Side-chain replacements in a minibinder against acyl carrier protein

The target is acyl carrier protein from Gammaproteobacteria.

Target sequence: MNYSEEIKAYICKELAPDVSPEILPNDCNLLKTGVIDSLSLVRLVAWLENEYDIPTGDLEIAPADFSSVISINEFINKHSAVMA

Starting binder sequence: SRNRLYFFLVKDFYEILERRRIGRKQAPNIKAFRKLFEKEKRKAKDKEFAELLEDLVDDLEEFEEALEEDDDEEIDDVSDELIDVADPIIEFLA

The predicted pose of the binder on its target:
């Protein structure tokens, strides 16, 4: 499944309102560029848990899992309890 | 691992606090941060670490209130307290 539009919409609306989803590349490193930081990362993880029913508390997660829209999309596909 | 994630989170938070980059708009983010460390406090097996996390959680709660009230003096005071609490947590996780 491709969740990139949903991921970009959340990031740009809730976490980084100065960034337009149209100009955010899917492979942009969100942590290194400062689009997201430690506080917004926690909020992103909580959103992923609620939106995609991912049991994040049971998973071994690292900052690299959320380094880009591509990585976040892969994380959702790997761990979502909601199967298509 | 979880330790590497928490090390990143607290260390980056420390730097954000030092730069005074946290204002009223970040209150929901601070709440999410507090809820994460409340869960980790309950899971912590090391008593000293659990006490450090309790101090962090308590100060984050004060920070949330100060941010929601837009009380600049309290925001500054609690930022300094949070920096002091973050130091030993970073050292523990290193």
């Amino acid at each position: 499944m491709n969740y990139s539009e949903e991921i970009k919409a959340y990031i740009c609306k809730e976490l980084a309102p100065d960034v337009s989803p149209e100009i955010l590349p899917n492979d942009c490193n969100l942590l290194k560029t400062g689009v997201i930081d430690s506080l917004s990362l926690v909020r992103l993880v909580a959103w992923l848990e609620n939106e995609y029913d991912i049991p994040t508390g049971d998973l071994e997660i690292a900052p690299a899992d959320f380094s880009s829209v591509i990585s976040i999309n892969e994380f959702i596909n790997k761990h979502s309890a909601v199967m298509a | 691992s979880r330790n590497r994630l928490y090390f990143f989170l607290v260390k980056d938070f420390y730097e954000i606090l030092e730069r005074r980059r946290i204002g009223r708009k970040q209150a929901p983010n601070i709440k999410a941060f507090r809820k994460l460390f409340e869960k980790e406090k309950r899971k912590a097996k090391d008593k000293e670490f659990a006490e450090l996390l309790e101090d962090l959680v308590d100060d984050l709660e004060e920070f949330e209130e100060a941010l929601e009230e837009d009380d600049d003096e309290e925001i500054d005071d609690v930022s300094d307290e949070l920096i002091d609490v973050a130091d030993p947590i970073i050292e523990f996780l290193a």

All structures and outcomes described here are computed predictions, not laboratory measurements.

(1) The binder variant R2S+F13H is predicted to bind far worse than the starting sequence, which remains the working design. Before replacement, R2 only grazes the target, while F13 lies against target L39 and makes a backbone hydrogen bond with target S38. The variant cannot be placed reliably on the target. Losing F13, the more engaged residue, is the likelier cause.

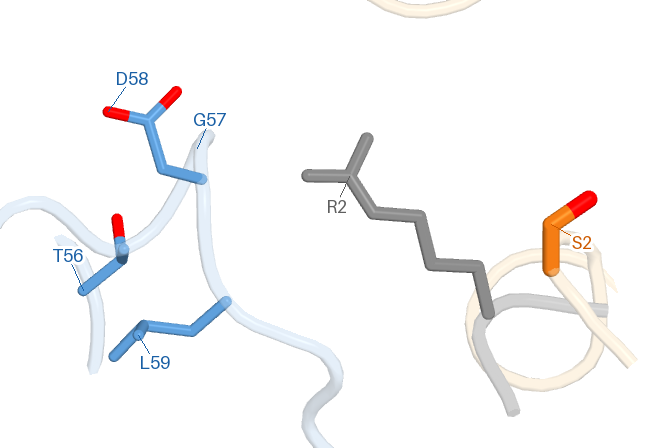
R2S, overlaid on the earlier pose near target T56, G57 and L59, with the old side chain gray, the new one orange and target residues blue. Throughout, dashed lines are the polar contacts of just the one model drawn; some don't hold up in repeat predictions, and the text doesn't count them.

(2) With R4A+L5F+L36Y, the modelled interface improves greatly, and this variant becomes the working design. In binder helix 1, L5 touches target I61 and P63, whereas F5 also reaches L41, A62 and F66. The larger ring probably fills this hydrophobic patch better, although its effect is not isolated. A4 just brushes target P63, and Y36 in helix 2 keeps the contact with target V42. Binder R2 and K43 also gain hydrogen bonds with target E60 and G57, respectively.

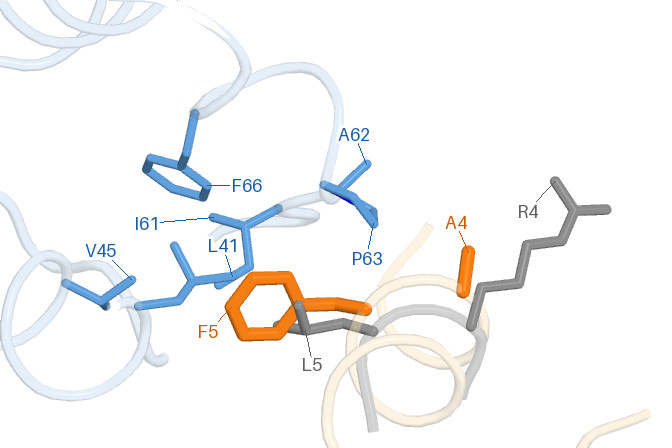
L5F and R4A, with target L41, V45, I61, A62, P63 and F66.

(3) R2K+F5R is predicted to bind far worse and is discarded. K2 loses the hydrogen bonds that R2 makes to the target backbone at T56, G57 and L59. R5 merely skims target L59 and I61, and binder F8 and L9 lose contact with target L41. A charged, flexible side chain appears to be a poor substitute for a ring on this nonpolar surface.

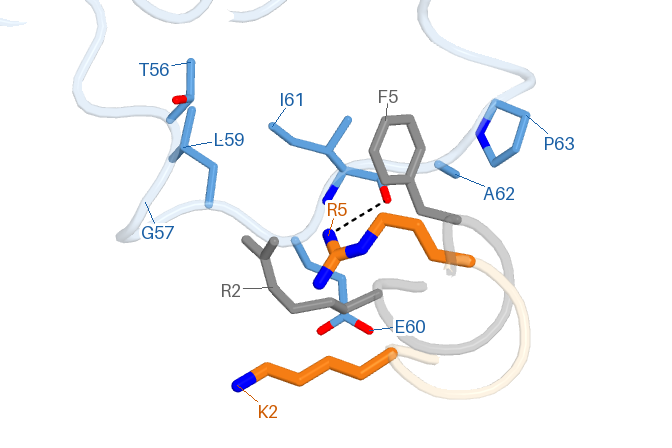
F5R and R2K, with target T56, G57 and L59 through P63.

(4) The modelled interface deteriorates sharply with F13Y+Y36L, so neither replacement is kept. Y13 still rests on target L39 but lacks the backbone hydrogen bond with target S38, and binder F33 also parts from S38. L36, like Y36, touches target V42. The added hydroxyl at 13 may disturb the fit around S38, or the smaller residue at 36 may cover V42 less well.

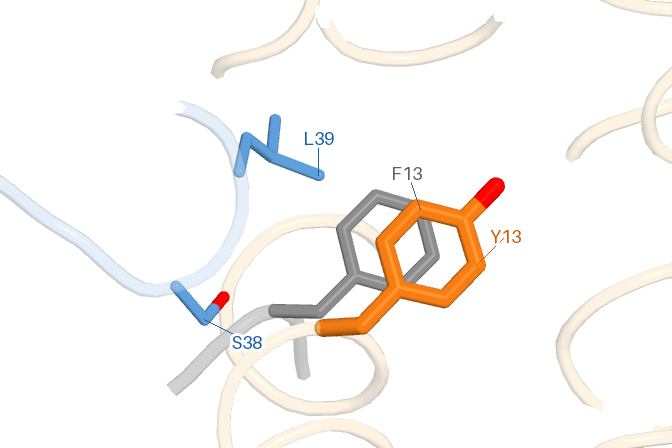
F13Y beside target S38 and L39.

(5) R2P+F8W is predicted to bind better and becomes the working design. In helix 1, W8 retains the contacts of F8 with target L31, L41 and P63 and adds D37 and S38, plausibly because the broader indole spans both the hydrophobic patch and its polar edge. P2 only grazes target I61. The hydrogen bonds of R2 are gone, so they seem dispensable in this combination.

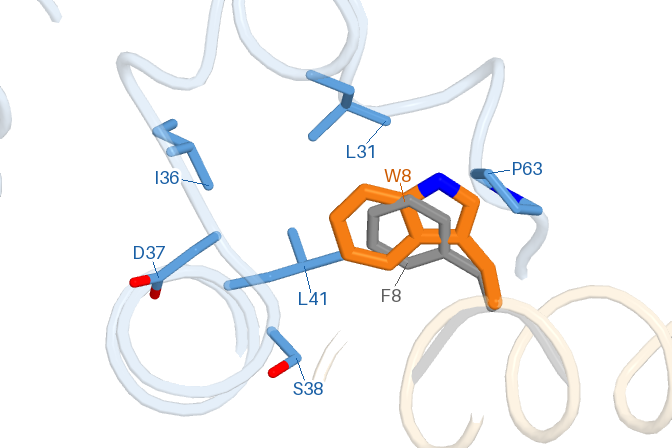
F8W among target L31, I36, D37, S38, L41 and P63.

(6) L17A+R21G+N29D is predicted to bind worse and is set aside. D29 in helix 2 stays against target L39 and turns a hydrogen bond with target R43 into a salt bridge. Binder positions 17 and 21 have no persistent target contact before or after. The contacts do not explain the decline, which might arise within the binder's own fold.

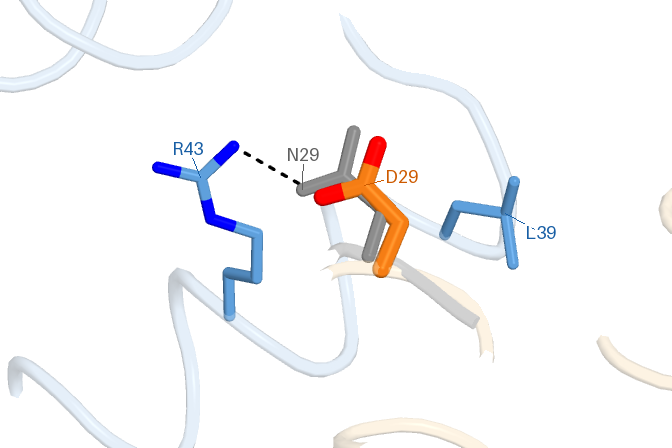
N29D with target L39 and R43.

(7) With F5Y+D12N+F33L, the modelled interface deteriorates, and the working design stands. Y5 gains target V45 and a backbone hydrogen bond with I61, but leaves A62, P63 and F66. N12 keeps a hydrogen bond to target S38 while losing the one to its backbone. L33 scarcely reaches target V42, where F33 covers S38, L39 and V42. Poorer packing at both aromatic positions is a plausible cause.

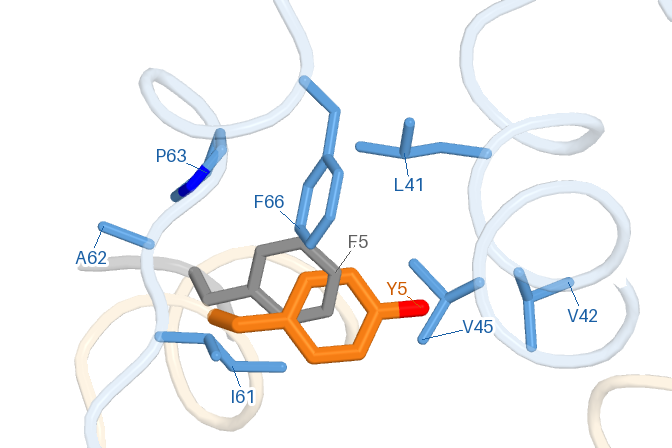
F5Y with target L41, V42, V45, I61, A62, P63 and F66.

(8) D12E+F13I is predicted to bind far worse and is dropped. In the working design, D12 hydrogen-bonds to the side chain and backbone of target S38, and F13 meets target L39. No dependable bound arrangement emerges for the variant. Lengthening the polar residue while exchanging the adjacent ring for a branched side chain may spoil a closely spaced fit.

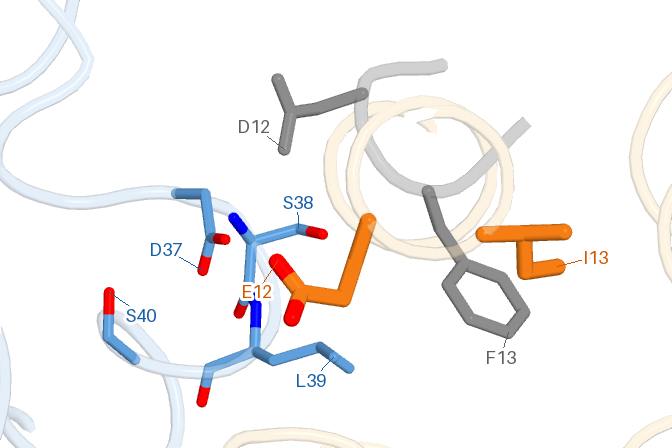
D12E and F13I, overlaid on the earlier pose beside target D37, S38, L39 and S40.

(9) For L17A+K39R, the modelled interface deteriorates, and the pair is not retained. R39 in helix 2 forms the same salt bridge to target E49 as K39, and neither L17 nor A17 engages the target steadily. The contacts offer no explanation, but the recurrence of L17A from variant 6 suggests that this leucine may support the binder's structure.

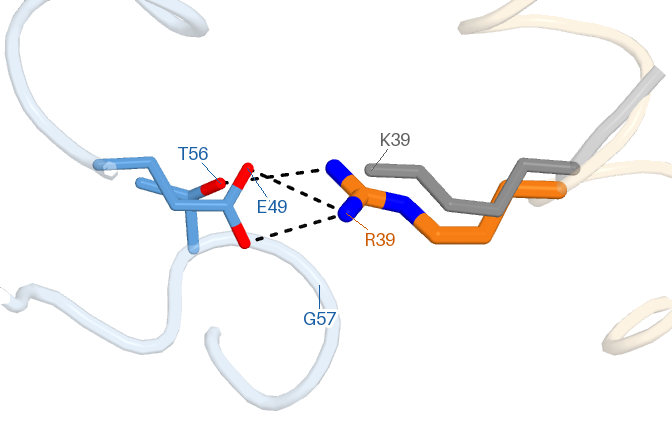
K39R with target E49, T56 and G57.

(10) D12N+L17A is predicted to bind far worse, leaving the working design unchanged. D12 sits close to the like-charged target D37, so a neutral amide might be expected to ease repulsion while still hydrogen-bonding to target S38. However, the variant's placement is too uncertain to show any such contact, and the loss cannot be divided between the two replacements.

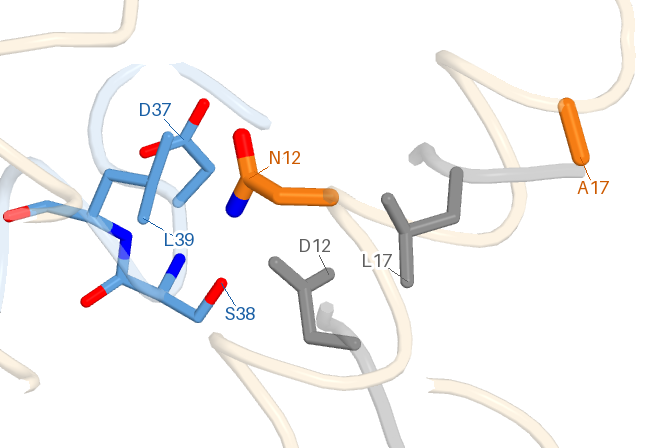
D12N and L17A, overlaid on the earlier pose with target D37, S38 and L39.

(11) The modelled interface deteriorates greatly with F5L+W8N, which is rejected. L5 gives up target L41, A62 and F66, and N8 retains only target P63 from the surface that W8 covers. Further along helix 1, F13 loses its hydrogen bond with target S38 and I16 its contact with target D37. The two rings together probably help seat this helix.

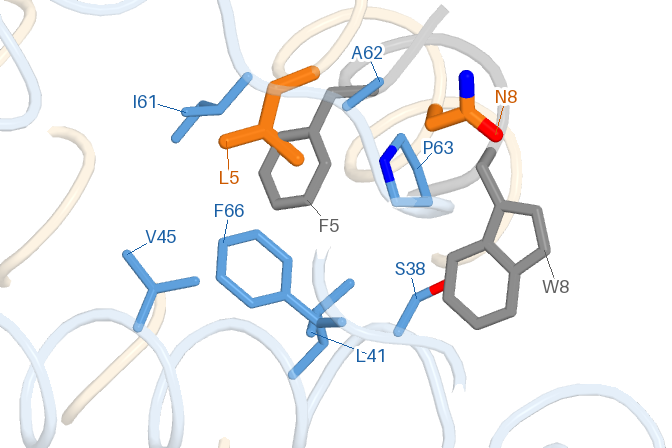
F5L and W8N, with target S38, L41, I61, P63 and F66.

(12) F13N+K43M is predicted to bind far worse and is not carried forward. It removes both the ring lying on target L39 and the binder amine that donates a hydrogen bond to the backbone of target G57. Either loss could matter, and the prediction yields no trustworthy complex in which to examine the new side chains.

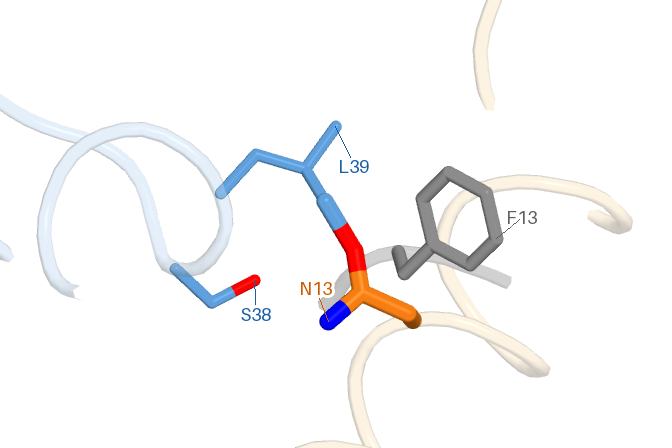
F13N next to target S38 and L39.

(13) With F5S+F13M, the modelled interface deteriorates severely, and the variant is discarded. S5 hydrogen-bonds to the backbone of target I61 but loses the hydrophobic packing of F5, while M13 preserves the contacts of F13. New polar interactions, including a salt bridge from binder R20 to target D37, apparently fail to make up for the missing rings.

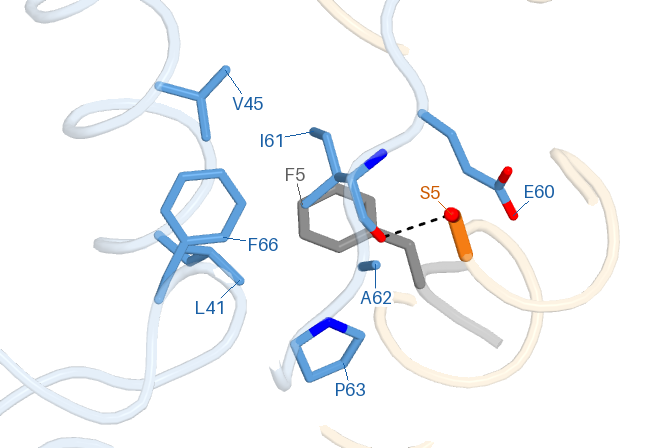
F5S with target L41, V45, E60, I61, P63 and F66.

(14) A4L+I16V is predicted to bind worse, so the working design is retained. The larger L4 finds no stable partner, whereas A4 lightly touches target P63. The shorter V16 hardly reaches target D37, against which I16 rests. These small losses along helix 1 may account for the decline.

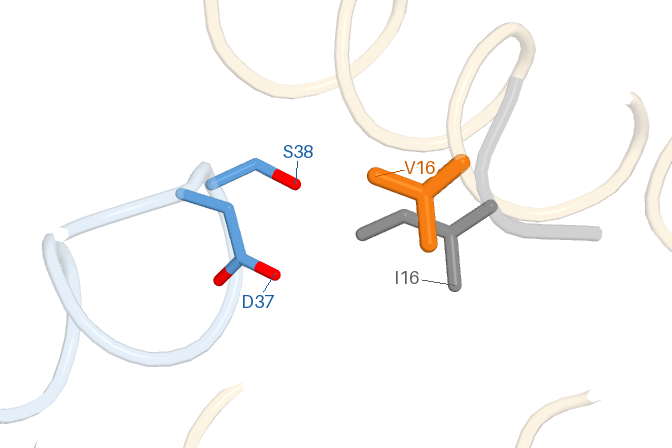
I16V near target D37 and S38.

(15) The modelled interface deteriorates with F5V+Q26E, and neither replacement is adopted. V5 holds target I61, A62 and P63 but loses L41 and F66, suggesting that position 5 needs reach as well as hydrophobicity. E26 in helix 2, like Q26, makes only glancing contact with target L39.

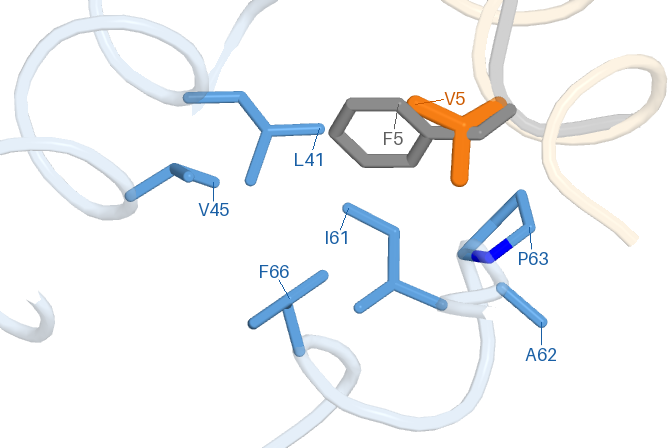
F5V with target L41, V45, I61, A62, P63 and F66.

(16) F5P+Y36E is predicted to bind far worse and is dropped. The variant has no well-defined position on the target. Proline removes the ring from the patch around target I61 and may distort helix 1, while glutamate puts a charge where Y36 meets the nonpolar target V42.

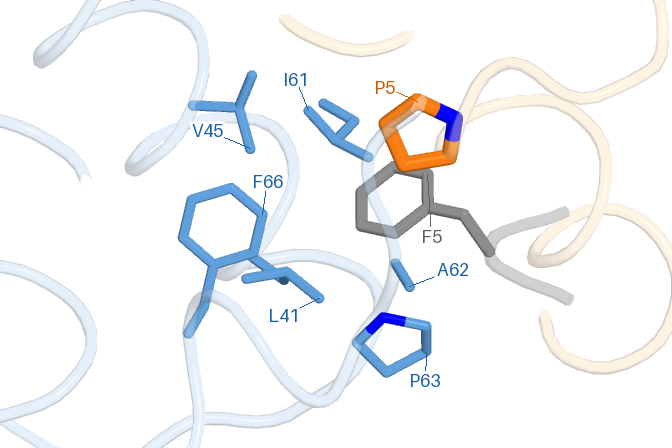
F5P with target L41, V45, I61, A62, P63 and F66.

(17) For E18L+K25G+E74A, the modelled interface deteriorates drastically, and the working design stands. The original residues, in binder helices 1, 2 and 4, make no lasting target contact, yet the variant cannot be positioned with confidence. Direct contacts do not account for this. An indirect effect is possible, such as glycine loosening helix 2.

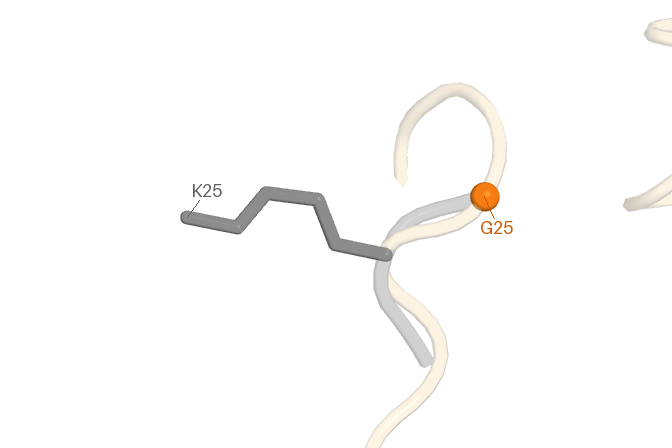
K25G overlaid on the earlier pose, with no target residue near enough to draw.

(18) L9I+F33L is predicted to bind far worse and is set aside. I9 keeps target S38 and L41 but loses V42, and L33 keeps target L39 but loses S38 and V42. Although both replacements conserve hydrophobicity, both withdraw from V42, which suggests that side-chain shape matters where the two helices meet the target.

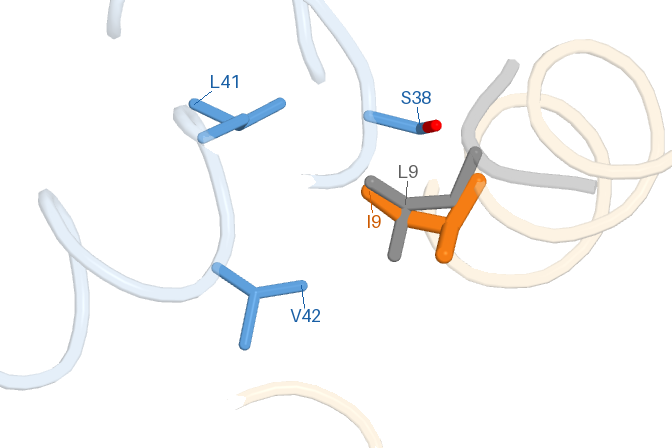
L9I with target S38, L41 and V42.

(19) With D12N+A32M, the modelled interface improves, and both replacements enter the working design. N12 keeps the hydrogen bonds to target S38 and rests against target D37 without a like charge. M32 in helix 2 lies against target R43, which A32 only brushes, although binder N29 loses its hydrogen bond to that arginine. Reduced repulsion and added packing may both contribute. D12N also occurs in the poorer variants 7 and 10, so its benefit alone is not established.

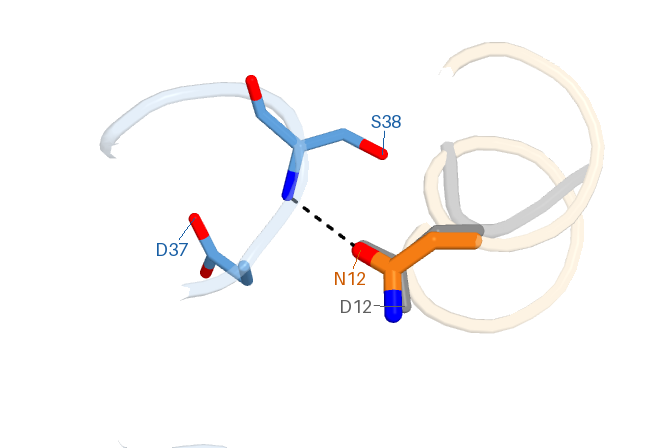
D12N beside target D37 and S38.

Variant 19 is the best design overall. It carries R2P+R4A+L5F+F8W+D12N+A32M+L36Y, has a confidently modelled interface, and is predicted to bind far better than the starting binder.

Final binder sequence: SPNAFYFWLVKNFYEILERRRIGRKQAPNIKMFRKYFEKEKRKAKDKEFAELLEDLVDDLEEFEEALEEDDDEEIDDVSDELIDVADPIIEFLA

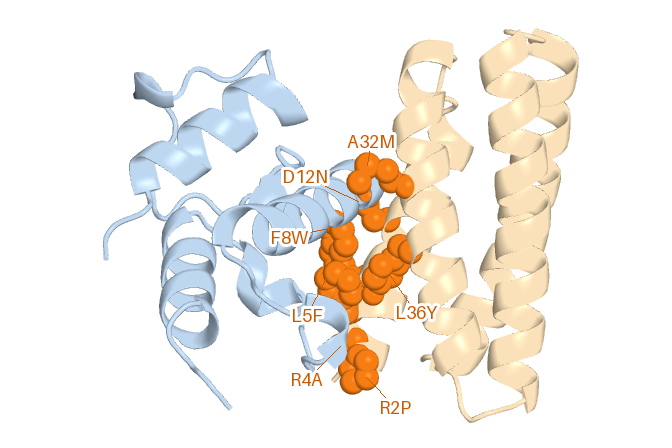
The final complex, with the target pale blue, the binder pale orange and side chains that differ from the start as orange spheres.

The predictions favor a binder that covers the target's hydrophobic surface with large aromatic side chains from helix 1. Phenylalanine at position 5 spans target L41, I61, A62, P63 and F66, and tryptophan at 8 extends from that patch to L31, D37 and S38. Variants with a smaller, polar or charged residue at 5, or even tyrosine, all fare worse. Because every variant combines replacements, these preferences for single positions remain inferences.

Around target D37, S38 and L39, the favored arrangement is a short hydrogen-bonding residue at binder position 12, phenylalanine at 13 and isoleucine at 16. Asparagine at 12 does best when accompanied by methionine at 32, beside target R43. Every variant that replaces F13 is predicted to bind far worse. Binder L9, F33 and Y36 complete the nonpolar cover over target V42.

The predictions argue against shrinking these hydrophobic side chains or trading their packing for extra hydrogen bonds and salt bridges. They also caution against treating residues outside the interface, such as binder L17, as free to change, since these may hold the contacting helices in place.